# Designing a minibinder against V-type proton ATPase subunit G

The target was subunit G of the V-type proton ATPase from Helotiales, part of an enzyme that pumps protons across membranes. Its site was mostly helical, with a short loop, and mixed nonpolar side chains with polar and charged ones.

Target sequence: MSAQNSAGIQTLLDAEREAQKIVQRGWCSGARVSIEQVANVYHVQLENLMIADRTKRVKEARDEAKKEIDEYKKQKDVEFKKFESEHTSGNKKAEEDASKDAEVKIKEIQEAGKKGQDQVVKDLLKAVIDVKPVVPDRIEVPK

Starting binder, 63 residues: SIRRKIRRFARKAKKIAKNGGDPDAVRRLMREAEEEAKKMPSDEDKIFFTINVFTIIMKEMAQ

In silico complex, binder last:
Amino acid sequence: MSAQNSAGIQTLLDAEREAQKIVQRGWCSGARVSIEQVANVYHVQLENLMIADRTKRVKEARDEAKKEIDEYKKQKDVEFKKFESEHTSGNKKAEEDASKDAEVKIKEIQEAGKKGQDQVVKDLLKAVIDVKPVVPDRIEVPK
Amino acid sequence: SIRRKIRRFARKAKKIAKNGGDPDAVRRLMREAEEEAKKMPSDEDKIFFTINVFTIIMKEMAQ
């Protein structure tokens, strides 16, 4: 029996137990037991069940989406490696030219990346600082 | 009879659970059960009906 079914069954048993206590107390004390008192116990527990079930469904959907994403990434990695192996043995001259171009590109990316990091930091600070902060030296405390 | 009405609500609860357990459908069924319980001729019948129907609804939703 799964943990989900066990928790739901326990919630059901708790609701039934509380409802029976309400009825017994009313009859023992001579007080009238109303439909609303009994129904409220079940409403509370049923809302708890539906919330837990929704949380479970959200988690399952998120886990399934992650599994699909991971499978997609693996598929693309396999396709990339297959492409690399097929073209690595193909053209020696093109491979050499690509290596030279990659080396130059890496140097350009490293320089642009450093400048881009500095610019992103400046842009983030500018976005935070563009609101001229007014820090009052005195704060008037309302009563 | 009261038992026949209980079985009718049990079938509705089972159908809702089979269709994904829509919380709004469950809330509507509970309101219907409360209104039906008010029609019962005695307080004992009202409580008996209410407990049995709501217990069944919760059982189906806990599945």

Every structure here was modelled, and every effect on binding was judged from a computed interface, without measurement. Each step swapped binder residues in the baseline, the best design up to that point.

## The binder's second and third helices

Step 1 changed isoleucine 47 to tyrosine in the third helix. The starting binder had no reliable placement on the target, so Ile47 had no known partners. The calculation disfavored the swap. The pose remained uncertain, leaving no contacts to explain why.

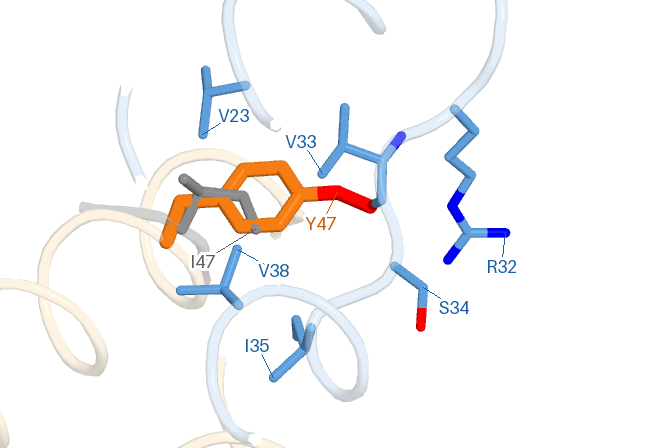
Isoleucine 47 to tyrosine near target Val23, Val33 and Ile35, with the old side chain gray, the new one orange and target residues blue. These views use one predicted model apiece and draw its polar contacts as dashes; the text counts only contacts that most of the models share.

Step 2 swapped isoleucine 57 to tryptophan in the same helix, again with no known contacts. Binding was predicted to weaken, and the model still could not place the binder dependably.

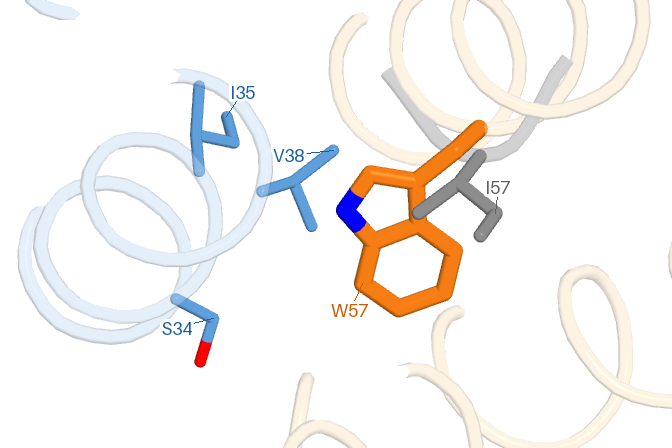
Isoleucine 57 to tryptophan near target Ser34, Ile35 and Val38, with the old binder laid onto the new pose.

Step 3 combined proline 23 to tyrosine in the second helix with threonine 55 to methionine in the third, neither having established partners. Predicted binding was about the same and the pose unresolved, so the starting design stayed the baseline.

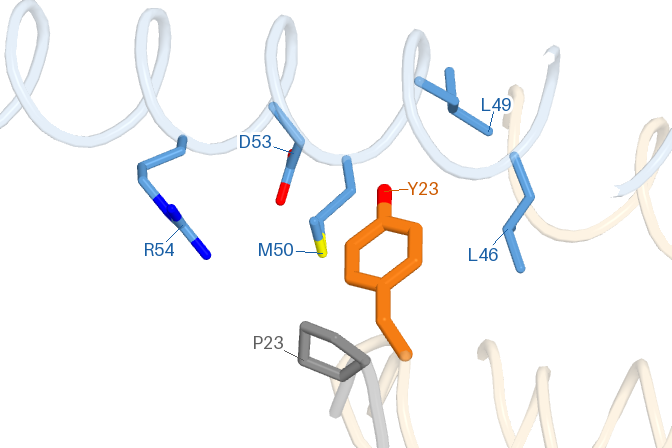
Proline 23 to tyrosine near target Met50, Asp53 and Arg54.

Step 4 changed isoleucine 51 to methionine and alanine 62 to isoleucine, both in the third helix and without assignable contacts. The pair was predicted to strengthen binding and became the baseline. A credible pose emerged, with Met51 against target Ala19 and Ile62 among target Gly8, Ile9, Leu12 and Leu49. Burying more nonpolar surface probably helped, although neither swap was tested alone.

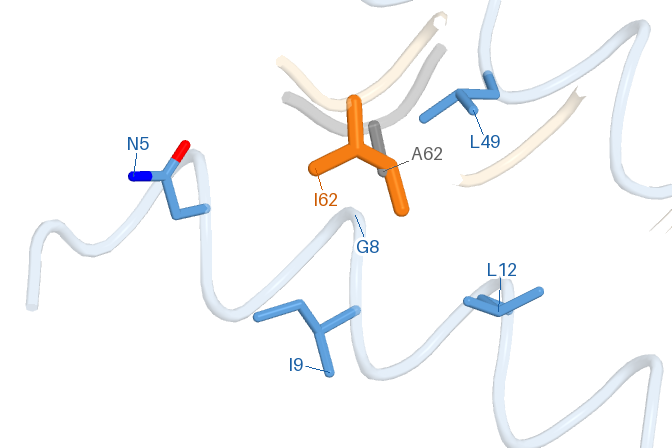
Alanine 62 to isoleucine beside target Gly8, Ile9, Leu12 and Leu49.

Step 5 swapped glutamate 34 to lysine and methionine 58 to isoleucine. Glu34, in the second helix, had touched target Ala39 and hydrogen-bonded to His43. Met58, in the third, had nestled among target Thr11, Leu12, Tyr42, Gln45 and Leu46. The calculation strongly disfavored the pair, and the pose became unreliable. Branched isoleucine may have fitted poorly where flexible methionine had reached, but the charge reversal could also have been responsible.

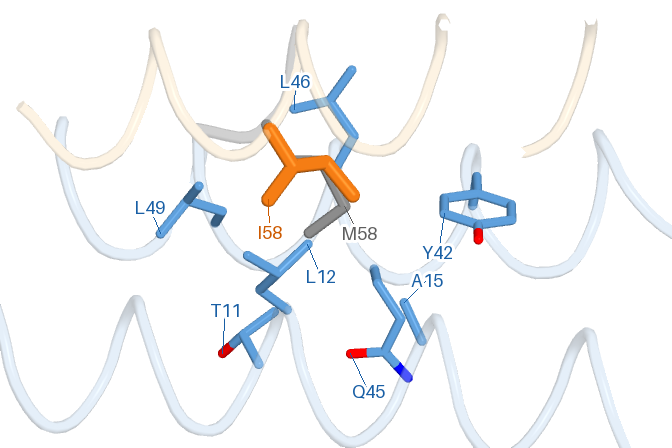
Methionine 58 to isoleucine among target Thr11, Leu12, Tyr42, Gln45 and Leu46.

## The binder's loop and the middle of the interface

Step 6 changed glycine 21 to arginine in the loop before the second helix, where glycine had made no lasting target contact. The swap was favored by the calculation and carried forward. Arg21 formed a salt bridge with target Asp53, which perhaps outweighed repulsion from nearby target Arg57. Elsewhere, binder Ile47 gained contact with target Val23, and binder Met61 with target Leu49.

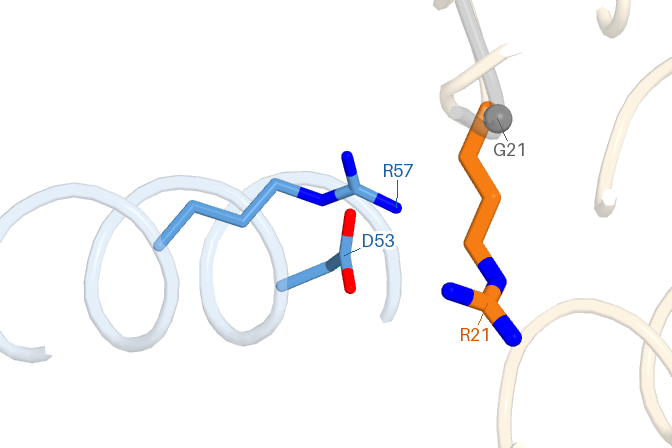
Glycine 21 to arginine beside target Asp53 and Arg57.

Step 7 shortened isoleucine 47 to valine. Ile47 had rested on target Val23, Trp27 and Val33. Predicted binding hardly changed, and the baseline stood. Valine kept both target valines but lost Trp27, suggesting that the extra reach mattered little.

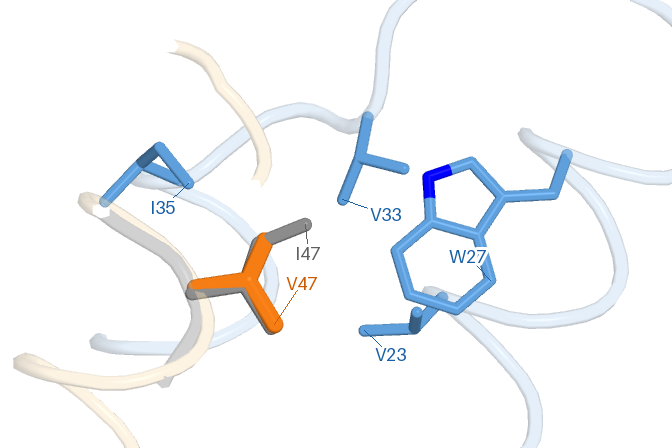
Isoleucine 47 to valine beside target Val23, Trp27 and Val33.

Step 8 combined glutamate 34 to leucine with two third-helix swaps, glutamate 44 to arginine and phenylalanine 54 to tyrosine. Glu34 had contacted target Ala39 and His43, Glu44 had grazed target Trp27, and Phe54 had leaned on target Ala39 and Tyr42. Together the swaps were predicted to strengthen binding, and all entered the baseline.

Leu34 lay against target Ile35, Glu36 and Ala39, while Arg44 still only grazed Trp27. Tyr54 kept the old ring contacts and hydrogen-bonded to target His43, and binder Lys38 gained a salt bridge with target Glu36. Tyrosine may have taken over glutamate's polar role while leucine added nonpolar cover, but their contributions were not separated.

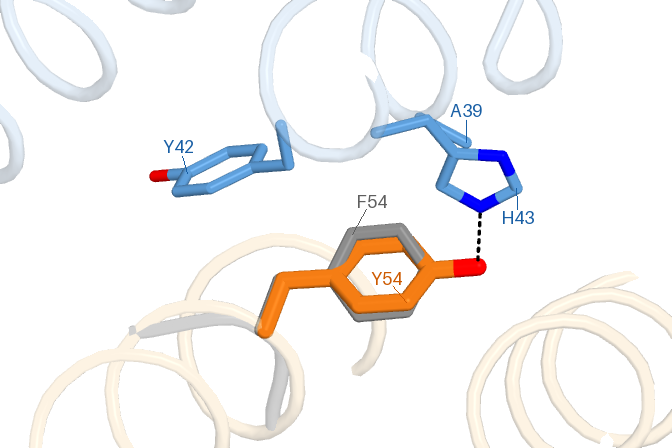
Phenylalanine 54 to tyrosine beside target Ala39, Tyr42 and His43.

Step 9 trimmed valine 26 to alanine in the second helix, where valine had pressed against target Met50. The calculation disfavored this swap. Alanine lost Met50 and only brushed target Leu46, while other contacts shifted in both directions. It was probably too small to cover this nonpolar patch.

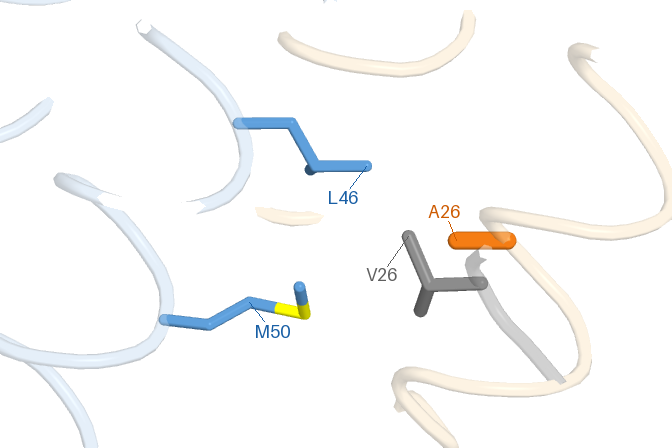
Valine 26 to alanine beside target Leu46 and Met50.

## The target's loop and the helix that follows it

Step 10 paired lysine 46 to arginine with isoleucine 47 to valine. Lys46, in the third helix, had touched target Ile35 near the like-charged Arg32, and Ile47 had met target Val23, Trp27 and Val33. Binding was predicted to strengthen, making this the baseline.

Both new residues kept those partners. Binder Asp43, however, traded its salt bridge with target Arg32 for hydrogen bonds to Trp27 and the Val33 backbone, and binder Arg44 settled against Trp27. This rearrangement may explain the gain. Valine alone had been neutral on an earlier baseline, which pointed tentatively to arginine or the combination.

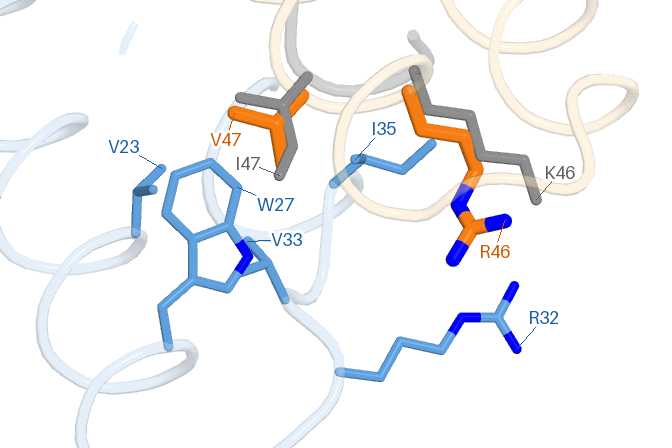
Lysine 46 to arginine and isoleucine 47 to valine near target Val23, Trp27, Arg32, Val33 and Ile35.

Step 11 changed arginine 27 to lysine, methionine 30 to phenylalanine and aspartate 43 to valine. In the second helix, Arg27 had formed a salt bridge with target Glu47 and touched Met50, while Met30 lay on target His43 and Leu46. Asp43 had touched target Arg32 and hydrogen-bonded to Trp27 and Val33. Predicted binding weakened sharply, and no trustworthy pose remained. Valine's side chain cannot hydrogen-bond, lysine has less reach and phenylalanine is stiffer, so any of them could have contributed.

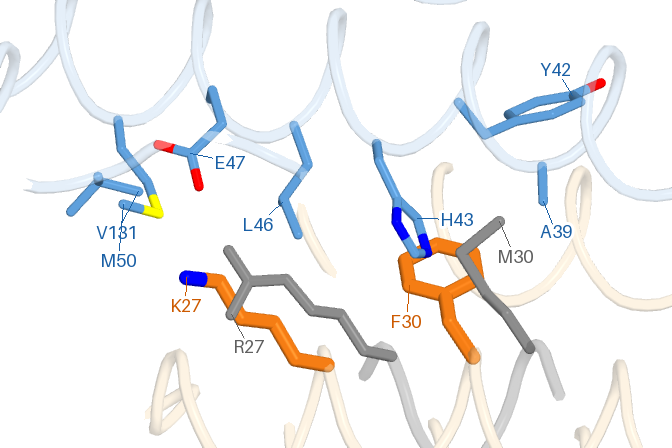
Arginine 27 to lysine and methionine 30 to phenylalanine near target His43, Leu46, Glu47 and Met50.

Step 12 swapped lysine 18 to glutamate and threonine 50 to valine. Lys18, in the first helix, had no regular target partner, and Thr50, in the third, had skimmed target Ile35 and Val38. The calculation was essentially indifferent, and neither was kept. Glu18 found no partner either. Val50 sat more firmly on Ile35, perhaps offset by binder Met61 losing target Met50.

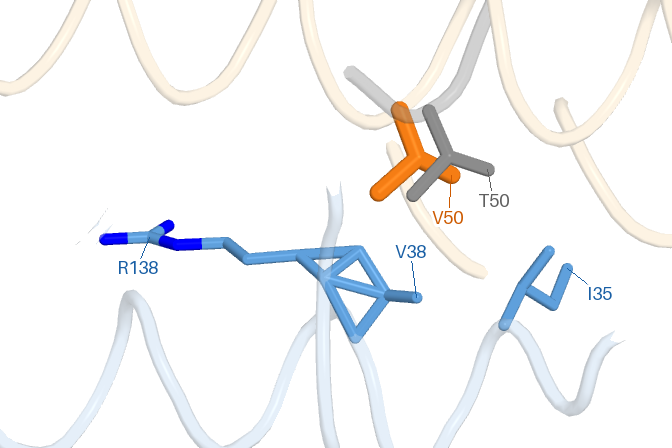
Threonine 50 to valine beside target Ile35 and Val38.

## Contacts along both sides of the interface

Step 13 combined proline 23 to histidine, threonine 50 to valine and lysine 59 to glutamine. Pro23 had rested on target Met50 and Arg54, Thr50 had skimmed target Ile35 and Val38, and third-helix Lys59 had lain against target Leu12. Predicted binding stayed level, so the baseline remained. His23 hydrogen-bonded to target Asp53 and Arg54, and Val50 met Ile35, but Gln59 scarcely reached Leu12. Binder Ile57 and Met61 also lost nonpolar contacts, possibly cancelling the gains.

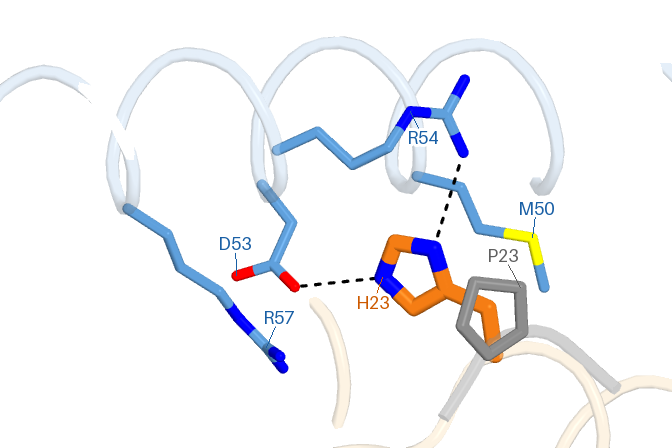
Proline 23 to histidine beside target Met50, Asp53 and Arg54.

Step 14 changed arginine 27 to aspartate, aspartate 43 to asparagine and isoleucine 62 to glutamine. Arg27 had engaged target Glu47 and Met50, Asp43 target Trp27, Arg32 and Val33, and Ile62 target Gly8, Leu12 and Leu49. The set was heavily disfavored by the calculation, and the model could no longer place the binder with confidence. Likely liabilities included an acid facing target Glu47, a lost charge beside target Arg32 and a polar group on a greasy patch, though none was isolated.

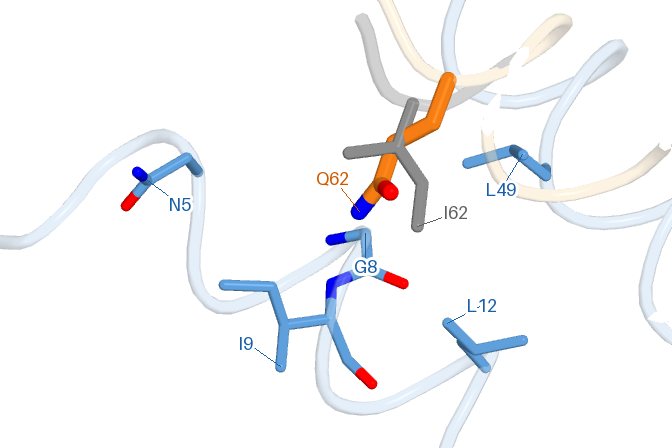
Isoleucine 62 to glutamine near target Gly8, Leu12 and Leu49.

Step 15 swapped lysine 38 to arginine in the second helix. Lys38 had lain along target Glu36 and formed a salt bridge with it. Predicted binding was much the same, and lysine stayed. Arginine kept the bridge without the packing, suggesting that either positive side chain served.

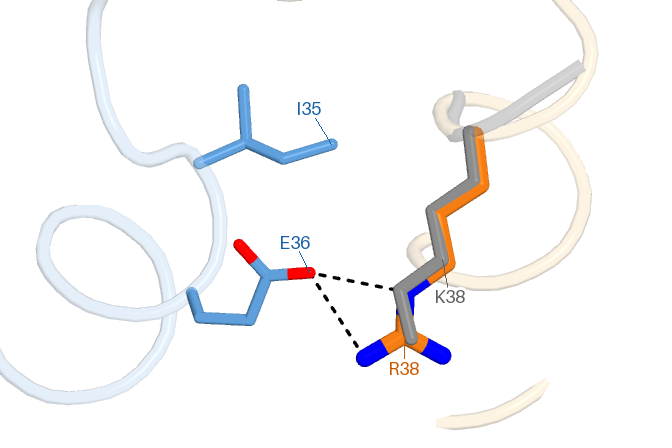
Lysine 38 to arginine beside target Ile35 and Glu36.

Step 16 paired arginine 31 to lysine with threonine 50 to valine. Arg31, in the second helix, had no persistent target contact, and Thr50 had lightly touched target Ile35 and Val38. The calculation had no clear preference, and the baseline held. Lys31 remained unengaged, while Val50 again met Ile35 and binder Met61 lost target Leu49, plausibly an even trade.

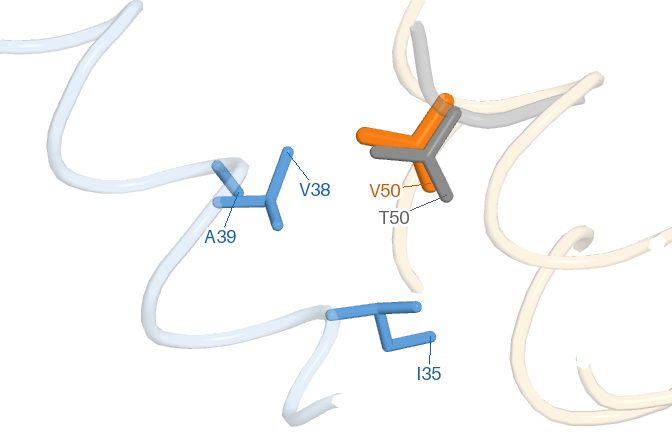
Threonine 50 to valine near target Ile35, Val38 and Ala39.

## The whole interface

The best design came from step 10 and also carried the swaps of steps 4, 6 and 8. It had a confidently modelled interface and was predicted to bind far more strongly than the start.

Final binder: SIRRKIRRFARKAKKIAKNGRDPDAVRRLMREALEEAKKMPSDRDRVFFTMNVYTIIMKEMIQ

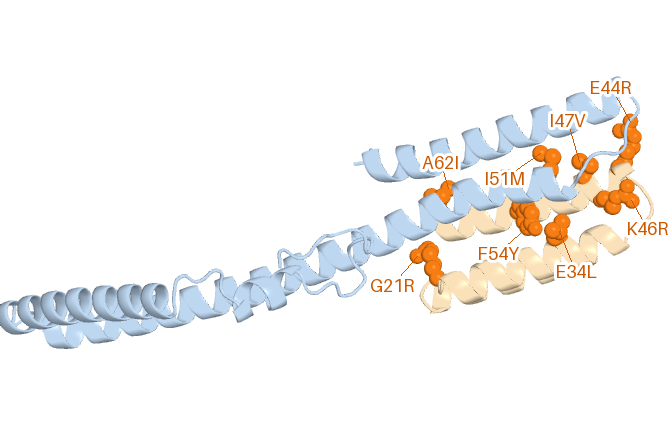
The final complex, with the target pale blue, the binder pale orange and side chains that differ from the start as orange spheres.

The predictions favored broad nonpolar coverage from the binder's second and third helices. Binder Met58, Met61 and Ile62 covered the target patch around Leu12, Leu46 and Leu49, while binder Val26 and Met30 continued toward target Met50 and His43. Binder Leu34, Tyr54 and Met51 met the small target residues Ala39 and Ala19. At binder position 47, either valine or isoleucine suited target Val23, Trp27 and Val33.

Around this core, the favored designs placed positive binder side chains at 27 and 38 opposite target Glu47 and Glu36, and aspartate at 43 beside the target loop. They also carried arginines at 21, 44 and 46 and tyrosine at 54, although the Arg21 salt bridge and Tyr54 hydrogen bond were absent from the final model.

The calculations argued against shrinking binder Val26 and, in the unplaced starting design, against tyrosine at 47 or tryptophan at 57. The steepest predicted losses came from combinations that replaced Met58 with Glu34, or Arg27 with Asp43, so the predictions favored preserving the methionine's packing and those two charged anchors.